# A helical minibinder against a peptidyl-prolyl cis-trans isomerase

A surface that mixes aromatic rings, charged groups and exposed backbone poses a problem of compensation. A binder gains by covering the rings, but it must repay the polar groups beside them for any water it displaces. The target here, a peptidyl-prolyl cis-trans isomerase, presents such a surface to a 91-residue minibinder.

Target sequence: MSKDTVLLKTSLGDIKLRLNYESAPVTANNFAEYVEEGFFDGTIFHRVIKGFMVQGGGFTPDMKQKQTKAPIKLESDNGLKNKRGAVAMARTSDPNSATSQFFINHADNDFLNFAPGNPGYASFGEVIEGMEVVDKIAELETGRKGFHDDVPLQTVTLESACFV

Starting binder: SYYLMEAKKTVAEMKAGAKRAGDKELVGLTKEARREVDVLDAASGKASPAETQRLKNRVYRVSREIFAKRQSNSKVIKQLVRIFELIQAHQ

Here is the predicted structure of the unmutated complex.
């Protein structure tokens, strides 16, 4: 069985991703390693902005960030776009800072795409089933929790991530 | 156009917030964003669809820079999303 399809079982339903190893080999392999280790199990979608994206894969319900592996290089010049349903790596302002956190685009976010002079954000796959679950997450009311903005008031847990 | 008027208003709100926060870099970026929206607005009704898209992409370029530099600032990010939606809706 290839490791290109990942099932995200969330507290609001299931999301199935297809990873694009051909266009984003470093990024897709990095994500797959976290899946293999069970890293995402029990994390939350901690930052949600309707009409933009839902982000998770780094924090536990108590808003503590999990210890990650080393960051990876940015693979945004790969032809993949941050269209609705595309999955991409979150990062700091350093283009080579992505580790475990990912986001699923809720809309076509062309301003996140690679362009000359702008490194953009590296897409590495897409939702193939369960976009309606992404929509449910995106529609949740959000608020501030500690120093974090845009936190769903109803906790959304990524209960497990596994290859299928 | 209506969409560009609203985009200029959103850029102005971002600039005002940046000024209150003492964020000189963001003030500069919002001035650049406003200039690109003004160029797009001046071409409204005159430019081909291809040229219109090229001018929109110039606004997106500045928006991407703001995003990269302020991605943890919820208010700025929501303002950028609104600007993107308004520019995308413009014909």
């Amino acid at each position: 069985m290839s490791k290109d399809t990942v099932l995200l079982k969330t507290s609001l339903g299931d999301i199935k991703l297809r990873l694009n190893y051909e266009s984003a080999p470093v990024t897709a392999n990095n994500f797959a390693e976290y899946v293999e280790e069970g890293f995402f199990d029990g994390t939350i979608f901690h930052r949600v902005i309707k009409g933009f994206m839902v982000q998770g894969g780094g924090f536990t319900p108590d808003m503590k960030q999990k210890q990650t592996k080393a960051p990876i290089k940015l693979e945004s010049d790969n032809g993949l776009k941050n269209k609705r349903g595309a999955v991409a790596m979150a990062r700091t302002s350093d283009p080579n800072s992505a580790t475990s956190q990912f986001f699923i685009n809720h809309a076509d976010n062309d301003f996140l795409n690679f362009a000359p002079g702008n490194p953009g954000y590296a897409s590495f796959g897409e939702v193939i089933e369960g976009m309606e679950v992404v929509d449910k997450i995106a529609e949740l009311e959000t608020g501030r929790k500690g120093f974090h903005d845009d936190v769903p008031l109803q906790t959304v847990t990524l209960e497990s991530a596994c290859f299928v | 156009s209506y969409y560009l008027m609203e985009a200029k208003k959103t850029v102005a709100e971002m600039k005002a917030g940046a000024k209150r926060a003492g964020d000189k870099e963001l003030v500069g970026l919002t001035k650049e964003a406003r200039r690109e929206v003004d160029v797009l607005d001046a071409a409204s009704g005159k430019a081909s669809p291809a040229e219109t898209q090229r001018l929109k992409n110039r606004v997106y370029r500045v928006s991407r820079e703001i995003f990269a530099k302020r991605q943890s600032n919820s208010k700025v990010i929501k303002q950028l999303v609104r600007i993107f939606e308004l520019i995308q809706a413009h014909q």

On the target, Phe52, Phe111, Leu112 and Tyr121 offer nonpolar surface, while Arg47, Asp110, Asp149 and Asp150 carry charge. The starting binder meets them with Arg64 and Phe67 of helix 3, Gln71 of the following loop, and Ser74, Ile77, Lys78, Val81 and Phe84 of helix 4.

All structures and binding outcomes here are computed rather than measured. Each mutant adds one substitution to the incumbent, the best design so far, and is compared with it.

## Ala68 to Leu

The Leu68 mutant should, by prediction, bind the target about as well as the incumbent. Ala68, in binder helix 3, only grazes the target's Ser93, whereas leucine reaches its Pro119 and Tyr121. The added nonpolar contact brings no evident benefit, and alanine stays.

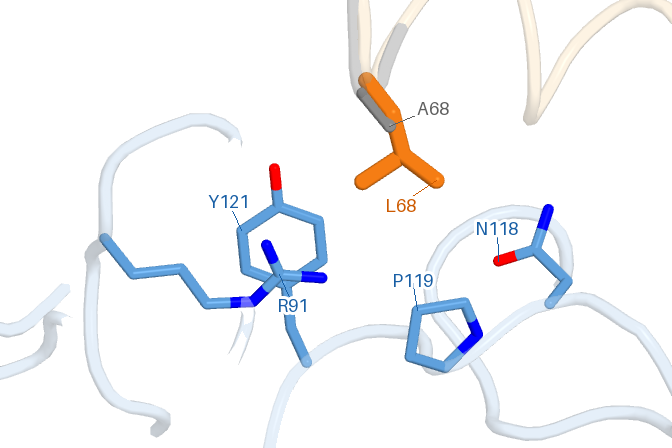
Ala68 to Leu, with the old side chain in gray, the new one in orange, and target residues Arg91, Asn118, Pro119 and Tyr121 in blue. In every panel, a dashed line is a polar contact in that particular model; the discussion ignores those that don't recur across predictions.

## Glu85 to Lys

Glu85 to Lys is worth a look, because it is predicted to improve binding. Glutamate on helix 4 hardly meets the target's Gly51, but lysine rests against it and hydrogen-bonds to its backbone. Binder Phe84 also gains contact with target Asn109. Unlike a carboxylate, lysine can donate a hydrogen bond to a backbone carbonyl, which plausibly explains the gain. Lys85 is carried forward.

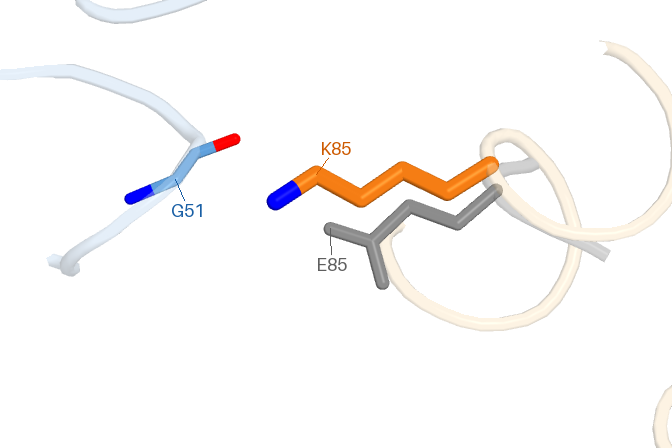
Glu85 to Lys, shown with target Gly51.

## Gln88 to Ile

In the Ile88 mutant, the predicted association with the target is weaker than in the incumbent. Gln88 of helix 4 lightly brushes target Asp108, while isoleucine finds no lasting partner. An amide may suit this acidic edge better than a hydrocarbon, although so faint a contact explains little. Glutamine is retained.

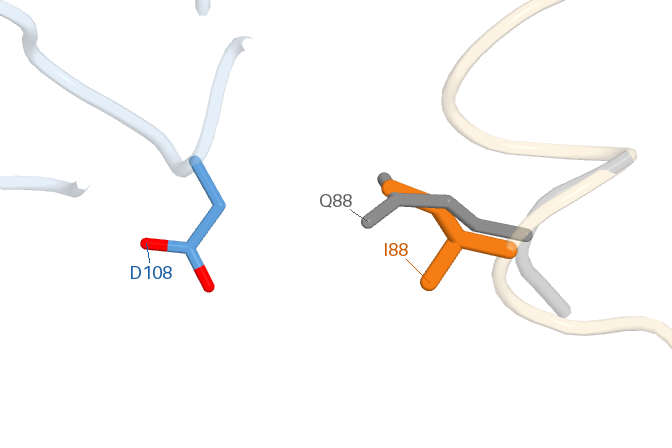
Gln88 to Ile, shown with target Asp108.

## Ser74 to Asp

The Asp74 mutant is expected to bind far less tightly than the incumbent. Ser74 of helix 4 lies against target Asp149 and hydrogen-bonds to Asp150. Aspartate forms a salt bridge with target Arg47, but it brings negative charge close to both acids, and the backbone of binder Gln71 loses its hydrogen bond to Arg47. Repulsion and lost hydrogen bonds probably outweigh the new ion pair. Serine stays.

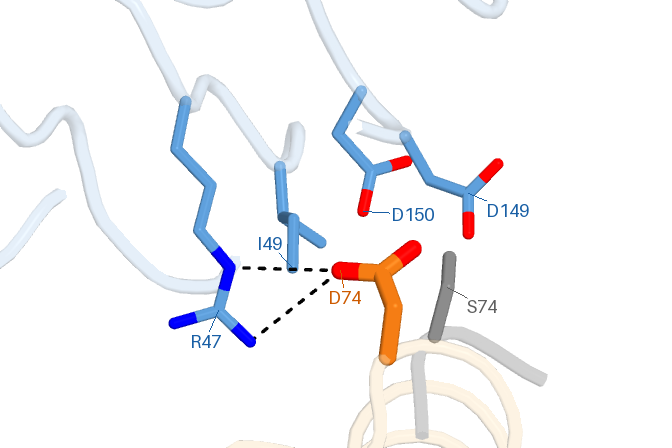
Ser74 to Asp, with target Arg47, Ile49, Asp149 and Asp150.

## Ile77 to Phe

Ile77 to Phe deserves attention, because it severely impairs modelled binding. Isoleucine on helix 4 sits against target Phe52, and the ring extends that contact to Arg47 and Ile49. Binder Arg64 gains a hydrogen bond to the backbone of target Phe111, but binder Lys78 leaves target Ile49, and binder Phe84 leaves target Asn109 and Asp110. The larger side chain may lever helix 4 out of position, and it is not kept.

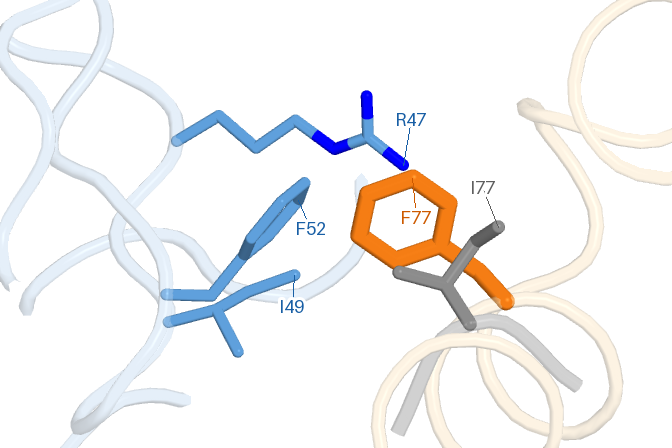
Ile77 to Phe, with target Arg47, Ile49 and Phe52.

## Ser74 to Tyr

In the Tyr74 mutant, computed binding is far weaker than in the incumbent. Serine fits against the target's Asp149 and Asp150, but tyrosine cannot be placed reliably, so its contacts are unknown. Together with the aspartate result, this suggests a need for a small, uncharged side chain. Ser74 remains.

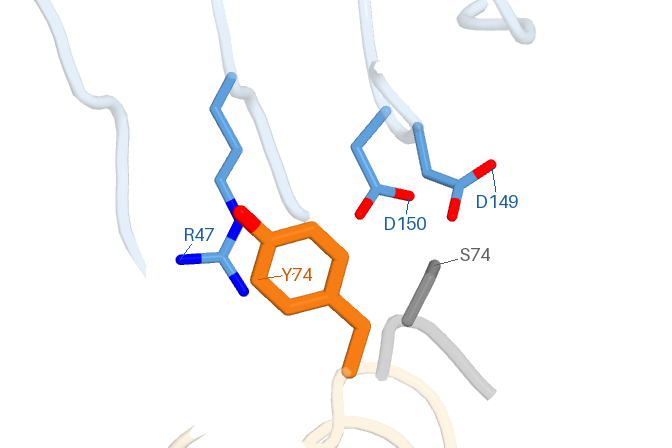
Ser74 to Tyr, with target Arg47, Asp149 and Asp150.

## Phe67 to Trp

The Trp67 mutant is predicted to hold the target less tightly than the incumbent. Phe67 of helix 3 nestles among target Phe52, Phe111, Leu112 and Tyr121. Tryptophan keeps the phenylalanine contacts and hydrogen-bonds to Tyr121, but gives up Leu112. Packing also lapses between binder Ile77 and target Phe52, and between binder Lys85 and target Gly51. The indole seems too bulky to fit without disturbing its neighbors, and phenylalanine stays.

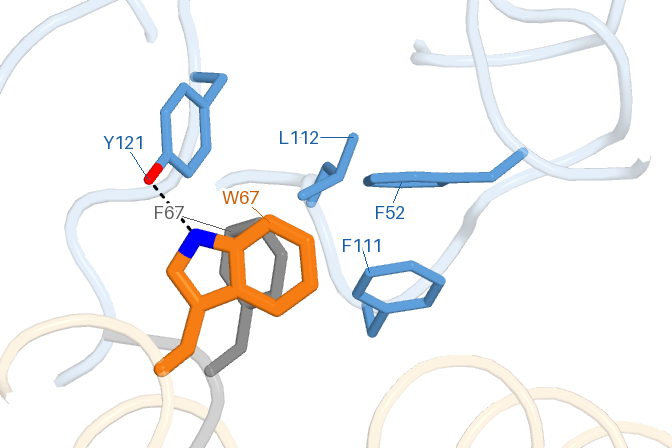
Phe67 to Trp, with target Phe52, Phe111, Leu112 and Tyr121.

## Arg64 to Asn

Arg64 to Asn is of interest, because it leaves predicted binding essentially unmoved. Arginine on helix 3 leans on target Phe111 and Asn118. Asparagine preserves those contacts and adds hydrogen bonds to Asn118 and the Phe111 backbone. Such bonds may only repay the cost of stripping water from the amide. Arg64 remains in the incumbent.

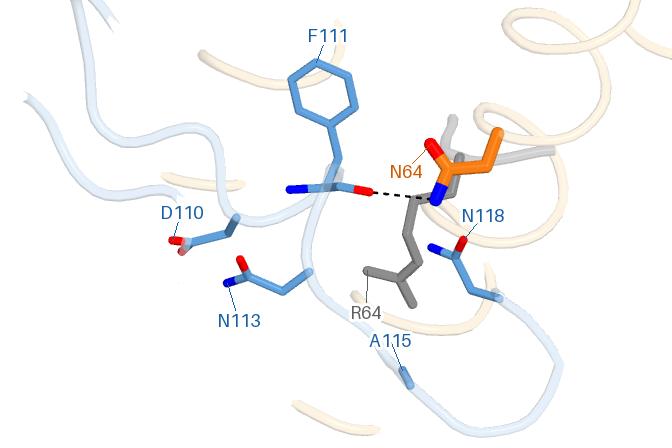
Arg64 to Asn, with target residues including Phe111, Asn113 and Asn118.

## Phe84 to Arg

In the Arg84 mutant, the modelled hold on the target is weaker than in the incumbent. Phe84 of helix 4 covers target Asn109, Asp110 and Phe111, and arginine trades this for a hydrogen bond to the backbone of Asp108. Along the same helix, Lys78 parts from target Ile49, and Lys85 loses its packing and hydrogen bond with target Gly51. These wider losses probably outweigh the new bond, and arginine is set aside.

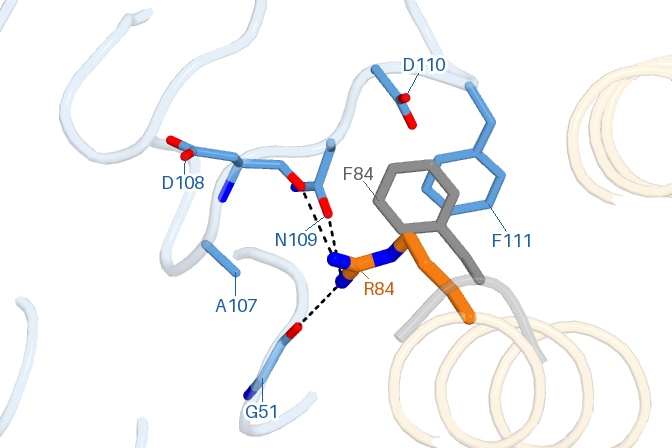
Phe84 to Arg, with target Gly51 and Ala107 through Phe111.

## Phe84 to Ile

The Ile84 mutant is expected to bind about as tightly as the incumbent. Isoleucine keeps contact with target Phe111 while dropping Asn109 and Asp110, which suggests that the ring gains little from covering those polar residues. The incumbent is unchanged.

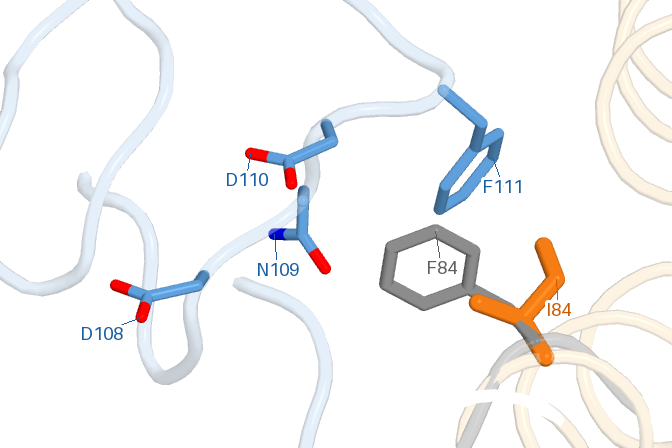
Phe84 to Ile, with target Asp108, Asn109, Asp110 and Phe111.

## Phe67 to Arg

Phe67 to Arg is instructive, because it greatly weakens predicted binding. Phenylalanine occupies the target's aromatic patch beside Leu112, whereas arginine has no dependable modelled position. Burying a charge among nonpolar groups is costly and is a likely cause, though no contacts confirm it. Phe67 is retained.

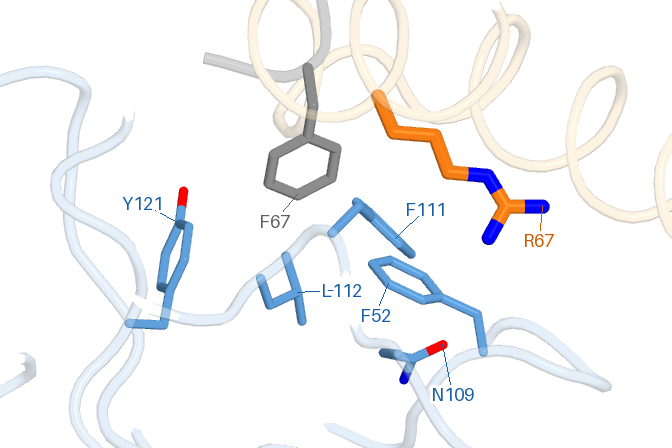
Phe67 to Arg, with target Phe52, Asn109, Phe111, Leu112 and Tyr121.

## Phe84 to Asn

In the Asn84 mutant, the computed association is stronger than in the incumbent. Asparagine releases target Asn109 and Asp110 and keeps Phe111. On binder helix 3, Tyr60 now meets target Asp110 and Phe111, and Ser63 also reaches Phe111. Isoleucine has the same direct partner without the benefit, so the gain may come from a small polar residue letting helix 3 settle closer. Asn84 is carried forward with Lys85.

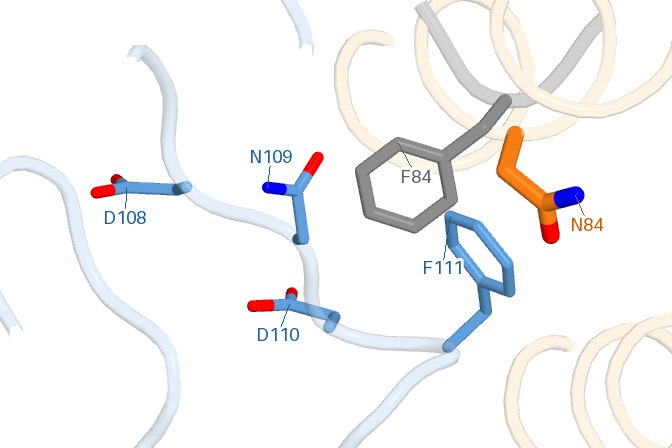
Phe84 to Asn, with target Asp108, Asn109, Asp110 and Phe111.

## Ser72 to Gly

The Gly72 mutant should bind about as well as the incumbent, according to the prediction. Either residue at this binder loop position only skims target Asp149. Neighboring Gln71 loses its hydrogen bond to target Tyr121 at no apparent cost. Serine stays.

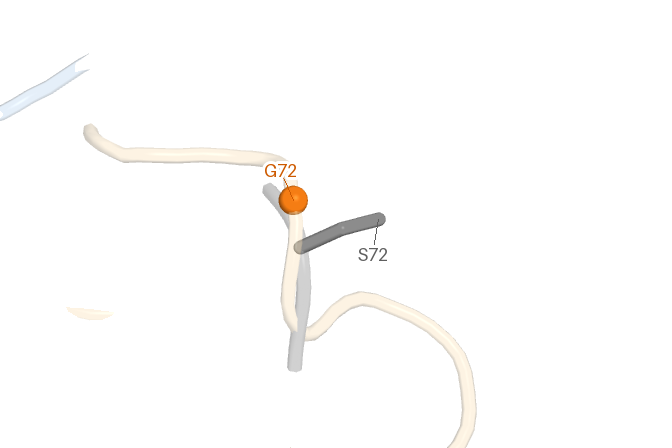
Ser72 to Gly, with no target residue near enough to be drawn.

## Ala68 to Gln

Ala68 to Gln merits a look, because it scarcely shifts computed binding. Where alanine grazes target Ser93, glutamine also brushes Arg91, Asn118, Pro119 and Tyr121, but engages none firmly. As with leucine, there appears to be room for a longer side chain and little reward for it. Ala68 remains.

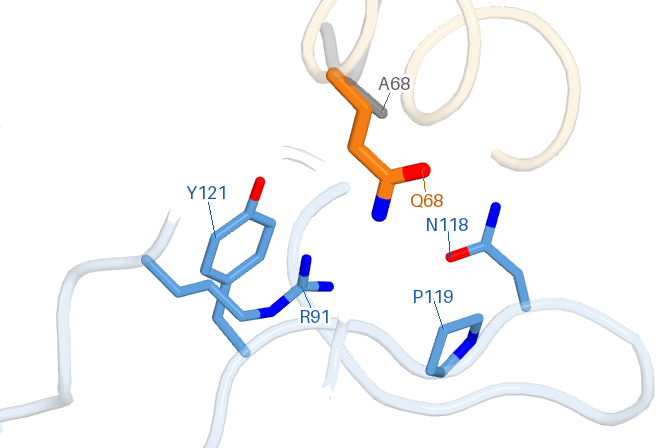
Ala68 to Gln, with target Arg91, Asn118, Pro119 and Tyr121.

## Arg64 to Ser

In the Ser64 mutant, predicted binding is stronger than in the incumbent. By this stage, Arg64 lies against target Phe111 and Asn118 and hydrogen-bonds to the backbone of Phe111 and Asn113. Serine replaces all this with a hydrogen bond to Asn118. Binder Arg61 gains contact with target Gly117, and binder Ala68 with target Ser93, while binder Gln71 loses its bond to target Tyr121.

The very short side chain may let helix 3 lie closer to the target's loops. The Asn118 bond alone is a doubtful explanation, since asparagine forms one without benefit, albeit in a binder that still has Phe84. Ser64 is carried forward.

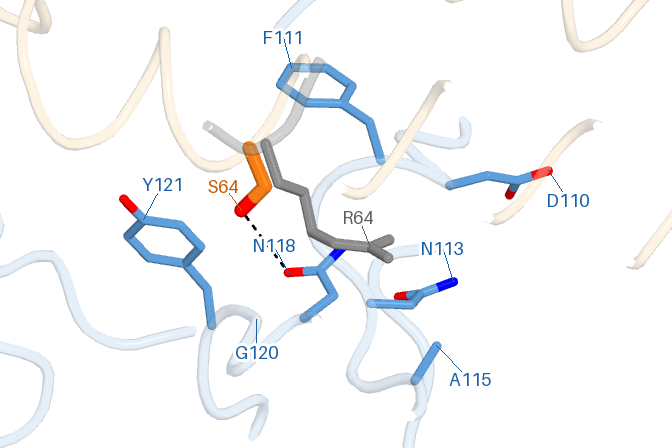
Arg64 to Ser, with target residues including Phe111, Asn113, Asn118 and Tyr121.

## Arg35 to Lys

The Lys35 mutant is expected to bind much as the incumbent does. Neither side chain at this helix 2 position makes persistent contact with the target, and the charge is conserved, which fits the lack of effect. Arginine stays.

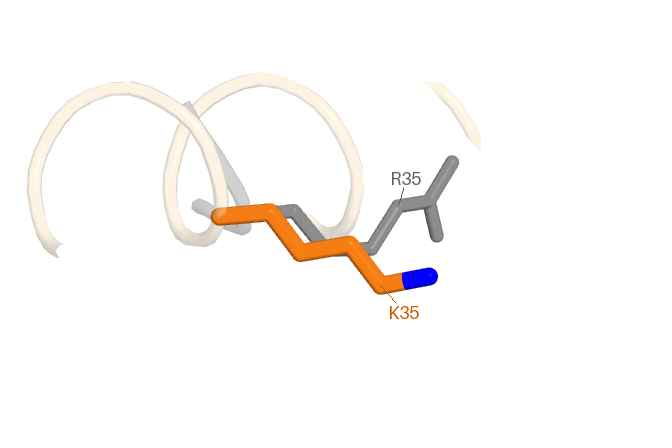
Arg35 to Lys, with no target residue near enough to be drawn.

## Ser63 to Arg

Ser63 to Arg is worth examining, because it sharply reduces modelled binding. Both side chains touch target Phe111 from helix 3, so the contacts do not explain the loss. A long, charged residue may be hard to accommodate beside that ring. Serine is retained.

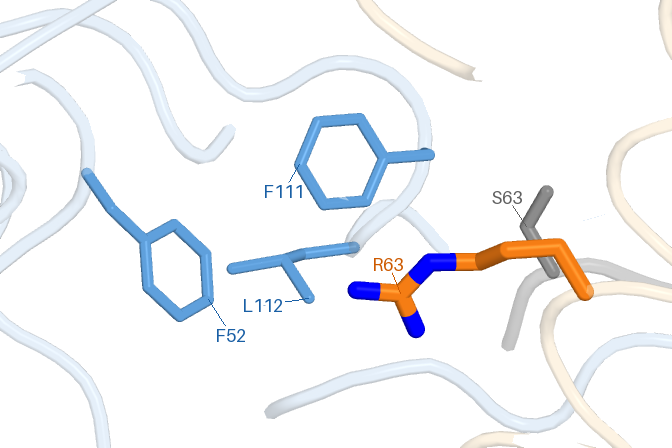
Ser63 to Arg, with target Phe52, Phe111 and Leu112.

## Gln71 to Tyr

In the Tyr71 mutant, the predicted association is about as strong as in the incumbent. Gln71, in the binder loop, hydrogen-bonds through its own backbone to target Arg47 and also bonds to the backbone of target Arg91. Tyrosine keeps the first link and loses the second, instead resting against Arg47 and hydrogen-bonding to it and to target Gln55. The exchange appears even, and glutamine stays.

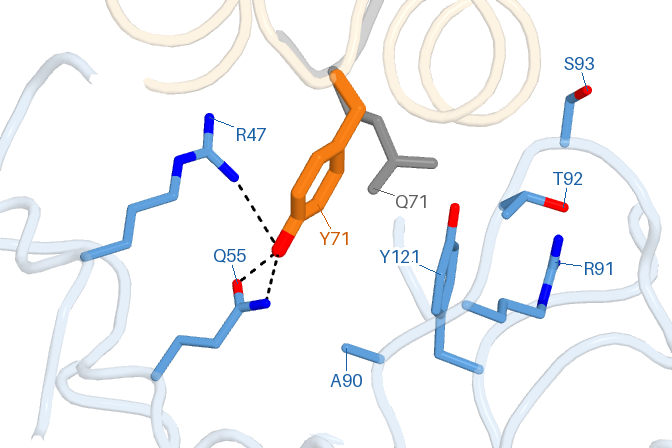
Gln71 to Tyr, with target residues including Arg47, Gln55, Arg91 and Tyr121.

## The resulting design

The best design combines Glu85 to Lys, Phe84 to Asn and Arg64 to Ser. It is predicted to bind far better than the start, and its interface is modelled with confidence. Binder Gln88, though unchanged, now lies against target Asp110 and hydrogen-bonds to the backbone of Asp108 and Asp110.

Final binder: SYYLMEAKKTVAEMKAGAKRAGDKELVGLTKEARREVDVLDAASGKASPAETQRLKNRVYRVSSEIFAKRQSNSKVIKQLVRINKLIQAHQ

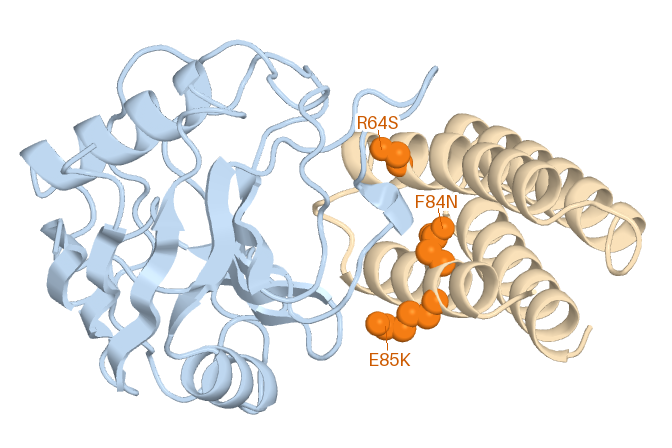
The final complex, with the target in pale blue, the binder in pale orange, and side chains that differ from the start as orange spheres.

## What the target asks of a binder

The predictions favor a nonpolar center of closely matched size. Binder Phe67 fills the target's aromatic patch, while Ile77 and Val81 cover target Phe52. Larger rings at binder positions 67 and 77 are disfavored, as is arginine at 67.

Around that center, they favor small polar side chains on the binder: serine at 63 and asparagine at 84 beside target Phe111, serine at 64 beside target Asn118, and serine at 74 beside target Asp149 and Asp150. Longer polar residues serve where they reach a partner, with binder Lys78 pairing with target Asp150, and binder Lys85 and Gln88 bonding to target backbone. Binder position 71 holds target Arg47 through its main chain with either glutamine or tyrosine, and positions 35, 68 and 72 tolerate the substitutions tried.

The choices to avoid in the binder are negative charge or bulk at 74, arginine at 63 or 84, and isoleucine at 88. Predicted binding at this site appears to depend less on adding contacts at any one position than on letting helices 3 and 4 sit against the target together.